The target is an FHA domain-containing protein from Russulales.

Target sequence: MMMGMVSVTTVNFVATKESAPFENKYMLLRNNAVLLGRQQATNSAAPVNGIFSLGSQKASDDVPVNVAHAEMYMDNGQVFIKDLGSRYGTWVDGVRIQRPTLLRDGSIVELGVPIQRSANTPATLEDEFLRPVSGVITIVK

Starting binder sequence: MKIELLENEFFNIVRIRVKDEEYDEALAFSHRFARENGALSFDEYPEYDENGDIKYIYFDIYFEKPNQ

Predicted structure:
């Protein structure tokens, strides 16, 4: 173990062009898991850590990303992601994960899949938010 | 580089404003500052001028408030 690396790893998450839009996120992983998910209107805090502002307001809305979609955590110096029972899945390098999955530099993580409008899709939601959250992972130790 | 202290209901925020040519230095500083001071995360936000060129880049570094 190198000095100065104890329990602090930063995960950079940069949107792919196929993603719903979001600004680059730099998530600090310590001893706690980081929730990945969609912000709700009832949460007035700025979207921080793994929370994305994606235009949807209600938990019942049929959109690609759940409020509690996935979580990212450290185990034995490695970064893992697990799905939290999301409707449309969590995907690593194009493969839907079924169990906690190791992430590496260059991994592409997708929360959800592209969906079509339905009766449960907010009428005012822009089409770009019917895309998954898709980003490239960089792990900084 | 300009550093501002901001806050909202839930977070204390250190905002770093730089020109585009200072991007790498500001990103490295943000990583180091966030790690050394127990931040939750940080985000970057570009500000564009009227020609679509980057005017400033902001790094917002988020901290829990002491009473949270």
């Amino acid at each position: 173990m190198m000095m100065g690396m104890v329990s602090v790893t930063t995960v950079n998450f940069v949107a792919t062009k196929e993603s719903a839009p979001f600004e680059n996120k730099y998530m600090l992983l310590r001893n706690n898991a980081v929730l990945l998910g969609r912000q709700q209107a009832t949460n007035s805090a700025a979207p921080v850590n793994g929370i994305f502002s994606l235009g949807s307001q209600k938990a019942s809305d049929d959109v690609p990303v759940n409020v509690a979609h996935a979580e990212m955590y450290m185990d034995n110096g490695q970064v893992f992601i697990k799905d939290l029972g999301s409707r449309y899945g969590t995907w690593v390098d194009g493969v839907r994960i079924q169990r906690p999955t190791l992430l590496r530099d260059g991994s592409i993580v997708e929360l959800g899949v592209p969906i079509q409008r339905s009766a449960n899709t907010p009428a005012t939601l822009e089409d770009e938010f019917l895309r998954p959250v898709s980003g490239v992972i960089t792990i900084v130790k | 580089m300009k550093i501002e202290l901001l806050e909202n209901e839930f977070f204390n925020i250190v905002r770093i404003r730089v020109k585009d040519e200072e991007y790498d230095e500001a990103l490295a500083f943000s990583h180091r500052f966030a790690r050394e001071n127990g931040a939750l995360s940080f985000d970057e936000y570009p500000e564009y001028d009227e020609n679509g060129d980057i005017k400033y880049i902001y790094f917002d570094i988020y901290f829990e408030k002491p009473n949270q």

All structures and outcomes here are computed, and none is measured in an experiment.

## Variant 1: E9→Q and E44→R

Binder loop residue E9 only grazes target S44, while E44, on the binder's third strand, hydrogen-bonds to and packs against target N24 and Y26. Scoring the pair suggests poorer binding. No reliable pose emerges. A long, positive arginine may suit this polar site badly, though the two mutations cannot be separated.

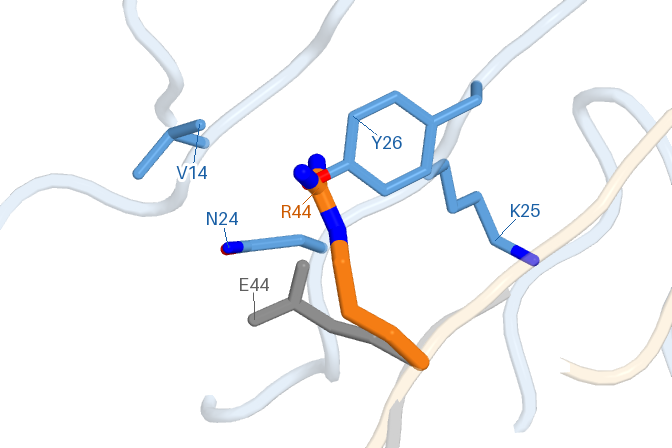
E44→R laid onto the earlier pose near target V14, N24, K25 and Y26, with the old side chain gray, the new one orange and target residues blue. Only one of the repeated predictions is pictured each time, with dashes for its possible hydrogen bonds; a bond that most other predictions lack is treated as absent in the text.

## Variant 2: Y62→R

Y62, on the binder's fourth strand, rests against target V48. All told, the Y62→R variant is predicted to bind more weakly. It cannot be placed with confidence, perhaps because a flexible, charged side chain covers valine less well than a ring does.

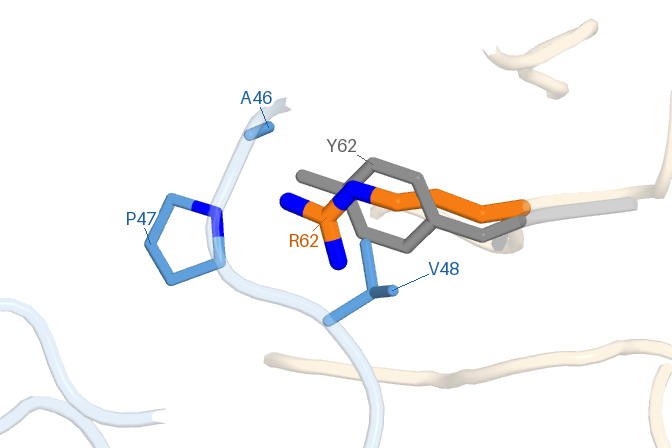
Y62→R laid onto the earlier pose near target A46, P47 and V48.

## Variant 3: Y62→F

The same binder tyrosine, lying against target V48, loses its hydroxyl. Y62→F likely leaves complex formation about unaffected. Phenylalanine packs on target A46 and V48, suggesting that the ring matters more than the hydroxyl. The running best keeps Y62.

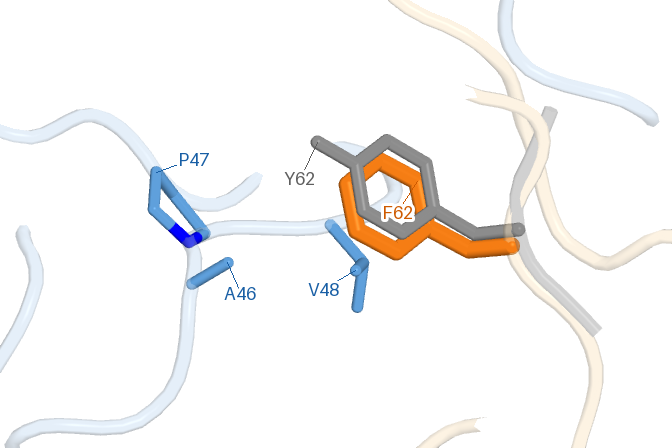
Y62→F beside target A46, P47 and V48.

## Variant 4: N8→Y

N8, on the binder's first strand, lightly brushes target A46. Scoring N8→Y suggests essentially unchanged binding. The tyrosine finds no lasting contact, so its bulk apparently adds little, although binder F11 now reaches A46. The mutation is not kept.

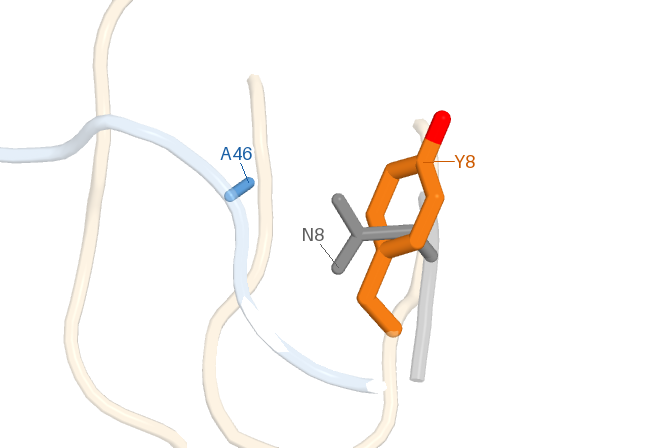
N8→Y beside target A46.

## Variant 5: F10→N and A34→S

Binder loop residue F10 packs on target S44 and A45, and A34, in the binder's helix, meets target L28. Overall, this variant is expected to bind about as well as the running best. N10 still touches A45, while S34 retains L28 and adds a backbone hydrogen bond to target R30. The ring at position 10 seems dispensable, unless the mutations offset each other. Neither is kept.

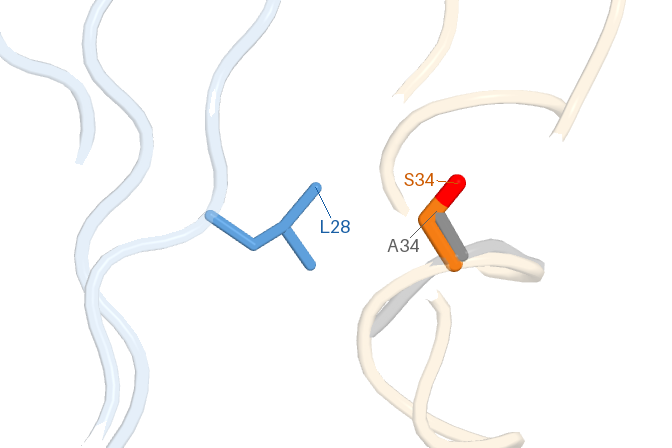
A34→S beside target L28.

## Variant 6: E44→D

Binder E44, which bonds to and packs against target N24 and Y26, is shortened by one methylene. E44→D likely favors complex formation by a large margin. Aspartate preserves those contacts and adds a backbone-to-backbone hydrogen bond with N24, while binder Y23 gains a hydrogen bond to target Y26. The shorter side chain plausibly lets the strand settle closer and extend its pairing with the target. This becomes the running best.

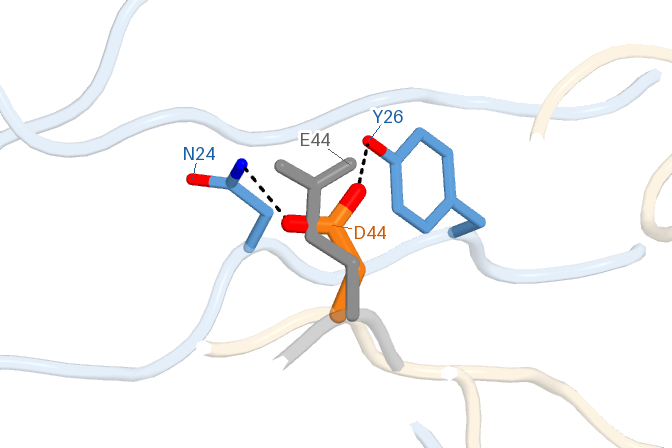
E44→D beside target N24 and Y26.

## Variant 7: F10→M and S41→K

Binder F10 now rests on target A45, and S41, on the third strand, packs against target N49 and hydrogen-bonds to its backbone. Scoring these mutations suggests much poorer binding. The binder adopts a different pose, with M10 on target V140 and K41 on target Y26. Lysine may be too long for the serine's place, but M10 could also contribute.

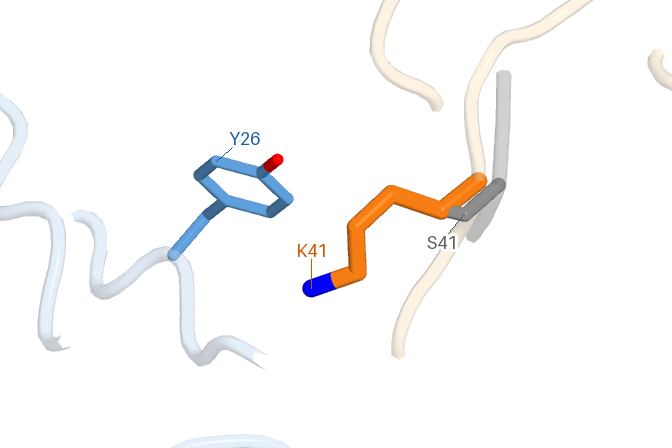
S41→K near target Y26, with the old binder laid onto the new pose.

## Variant 8: F11→Y and D44→E

F11, on the binder's second strand, packs on target V48, and binder D44 engages target N24 and Y26. All told, this variant is predicted to bind far more weakly. Y11 keeps the V48 contact, but the backbone bond to N24 and the bond from binder Y23 to Y26 both vanish. These are the gains of variant 6, which points to the return of glutamate as the main cause.

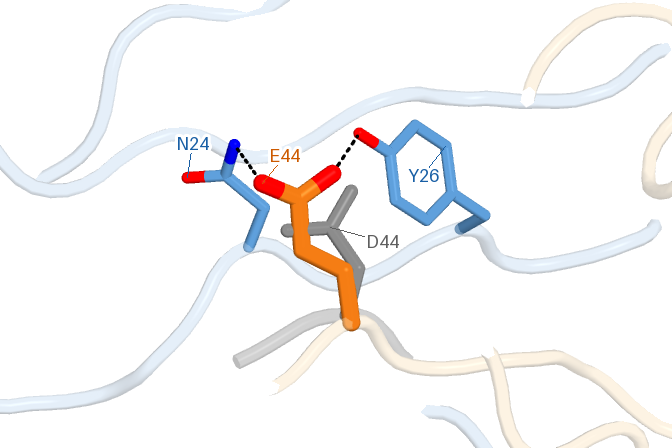
D44→E beside target N24 and Y26.

## Variant 9: Y23→F and Y62→L

Y23, in the binder's helix, hydrogen-bonds to target Y26, while binder Y62 covers target A46 and V48. The pair likely disfavors complex formation strongly. No dependable pose is found. One mutation removes a bonding hydroxyl and the other a flat packing surface, and either loss could matter.

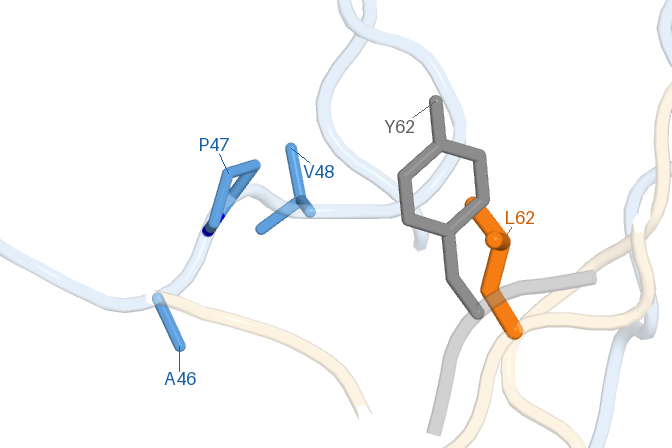
Y62→L beside target A46, P47 and V48.

## Variant 10: L27→M and D44→F

Binder helix residue L27 packs against target Y26, and binder D44 bonds to both Y26 and N24. Scoring the two mutations suggests far poorer binding. The binder's placement becomes uncertain. Phenylalanine is bulky and cannot make aspartate's side-chain hydrogen bonds, so it is the likelier culprit, though M27 is not tested alone.

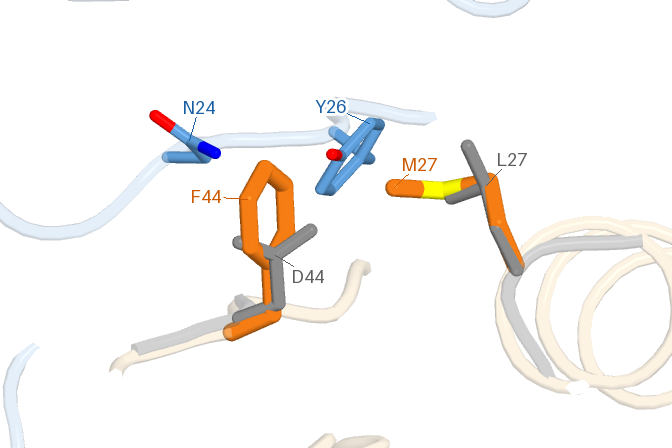
D44→F and L27→M laid onto the earlier pose near target N24 and Y26.

## Variant 11: A39→Q and Y62→L

Binder loop residue A39 hydrogen-bonds through its backbone to target R30, and binder Y62 lies on target A46 and V48. Taken together, the mutations are predicted to weaken binding greatly. The pose shifts, leaving Q39 without a stable contact and L62 against target Y26. Both variants containing L62 fare badly, which supports a preference for an aromatic ring without isolating it.

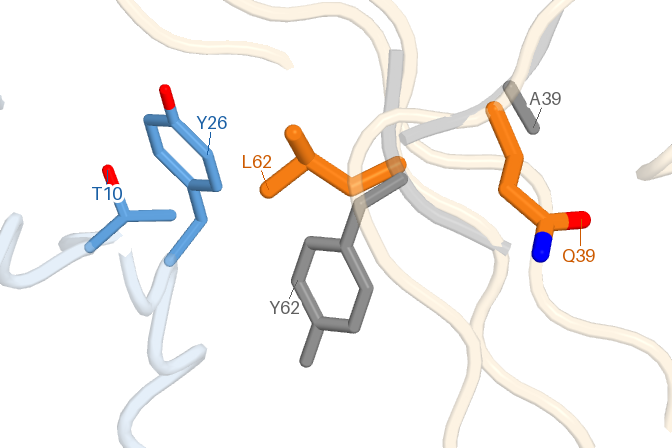
Y62→L and A39→Q near target T10 and Y26, with the old binder laid onto the new pose.

## Variant 12: E9→K and R35→N

Binder E9 has no consistent contact. R35, in the binder's helix, packs on target V8 and hydrogen-bonds to target T10 and the backbones of V8 and V140. This pair likely disfavors complex formation by a wide margin. K9 stays free, and N35 keeps V8 but loses T10 and V140. New backbone bonds from binder A34 and N35 to target R30 do not compensate. Asparagine probably lacks the reach to bridge arginine's partners, although the charge reversal at position 9 may contribute.

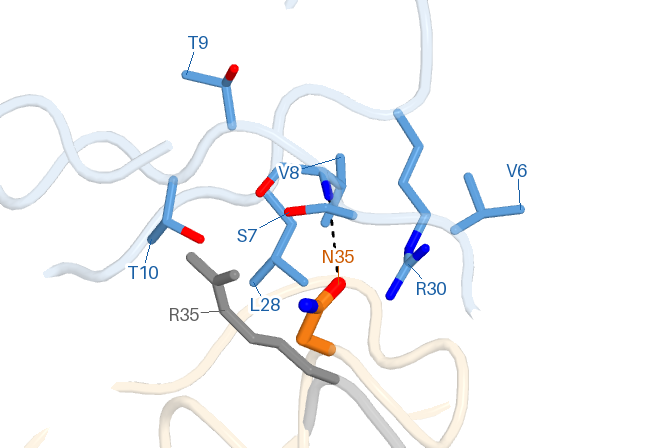
R35→N among target V6, S7, V8, T9, T10, L28 and R30.

## Variant 13: S41→Y and D43→Y

Both residues sit on the binder's third strand. S41 bonds to the backbone of target N49, while D43, salt-bridged to target K25 in the starting design, now only skims target E23 to Y26 and P47. Scoring the double tyrosine suggests much poorer binding. No convincing pose results, possibly because two large rings crowd a strand that must lie close to the target.

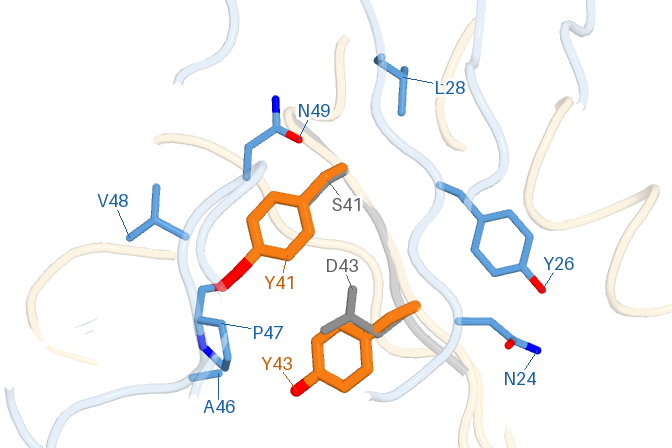
S41→Y and D43→Y near target N24, Y26, L28 and A46 to N49.

## Variant 14: N8→D and F11→Y

Binder N8 makes glancing contact with target A45 and A46, and binder F11 packs on target V48. All told, this variant is predicted to bind more strongly. D8 hydrogen-bonds to the backbone of A46, and Y11 packs on both A45 and V48. Together they appear to hold this target loop more firmly, though their shares are unknown. Both mutations enter the running best.

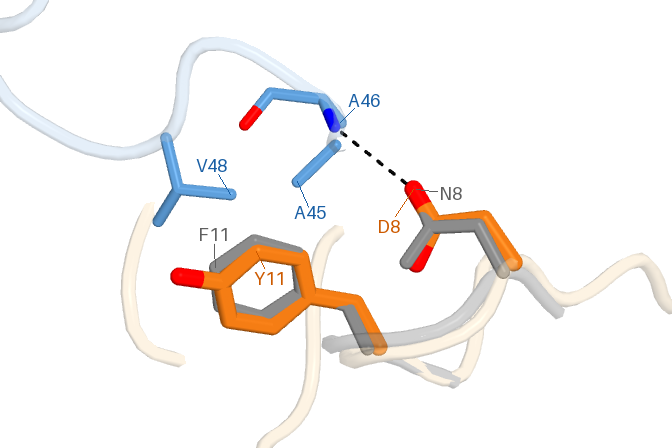
F11→Y and N8→D beside target A45, A46 and V48.

## Variant 15: D44→L

Binder D44 hydrogen-bonds to target N24 and Y26 and packs against both. D44→L likely disfavors complex formation sharply. The model no longer settles on a pose. Leucine is branched like aspartate but nonpolar, so this single mutation suggests that the site needs hydrogen-bonding chemistry as well as a compact shape.

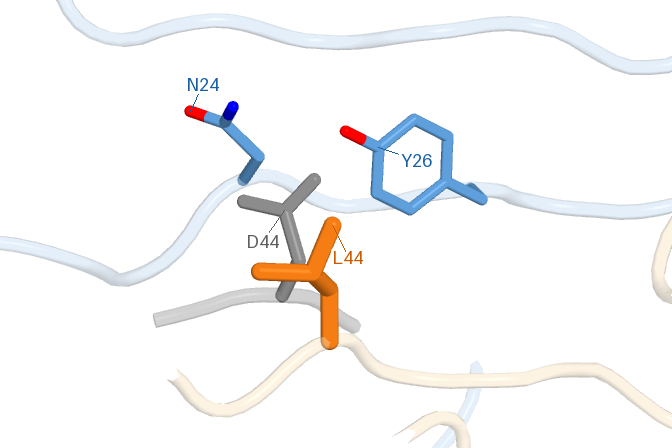
D44→L beside target N24 and Y26.

## Variant 16: F10→A and N67→P

Binder F10 packs on target A45, while N67, near the binder's C-terminus, makes no regular contact. Scoring the pair suggests better binding. A10 hardly reaches A45 and P67 has no steady partner, so the contacts do not explain the gain. Both mutations are carried into the running best.

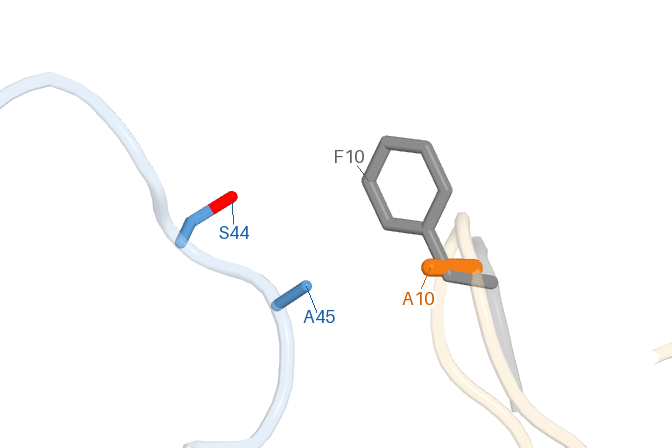
F10→A beside target S44 and A45.

## Variant 17: L27→A and D44→G

Binder L27 rests on target Y26, and binder D44 bonds to target N24 and Y26. Overall, this variant is expected to bind far more weakly. It yields no trustworthy pose. The mutations strip two side chains from around Y26, and glycine may also loosen the strand. Neither is kept.

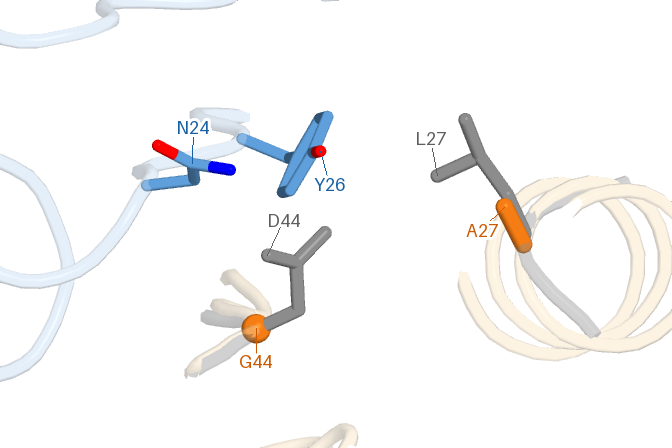
D44→G and L27→A laid onto the earlier pose near target N24 and Y26.

## The resulting design

The best design overall is variant 16, carrying N8→D, F10→A, F11→Y, E44→D and N67→P. It is predicted to bind far better than the starting design, with a confidently modelled interface.

Final binder sequence: MKIELLEDEAYNIVRIRVKDEEYDEALAFSHRFARENGALSFDDYPEYDENGDIKYIYFDIYFEKPPQ

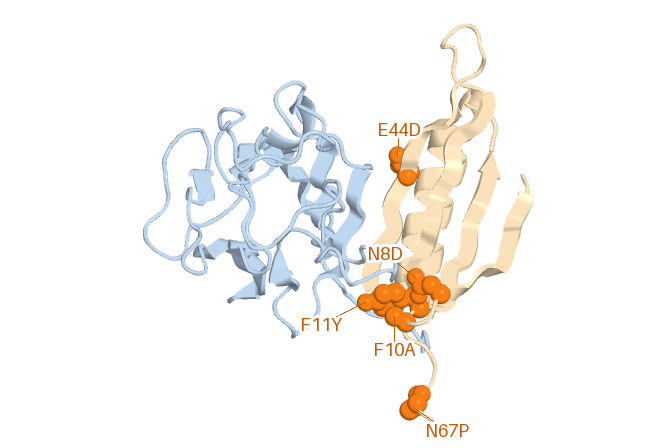
The whole final complex, with the target pale blue, the binder pale orange and side chains that differ from the start as orange spheres.

## What this target wants

The predictions favor strand pairing, with the backbones of binder L40, F42 and D44 bonded to target L28, Y26 and N24. The clearest preference is aspartate at binder position 44, a short side chain that accepts hydrogen bonds. Variants with glutamate, arginine, leucine, phenylalanine or glycine there all fare worse. Binder Y23 and L27 complete the setting around target Y26 with a hydroxyl and nonpolar packing, though neither is tested alone.

At the target loop spanning A45 to N49, the predictions favor aromatic rings at binder positions 11 and 62, with D8 bonding to the backbone of A46 and a small serine at 41 against N49. Binder position 10 needs no ring. At the helix end, the long R35 links target V8, T10 and V140.

The changes to avoid are arginine at binder position 62 and, on evidence from paired mutations, leucine at 62, bulky residues at 41 and 43, and a shortened side chain at 35.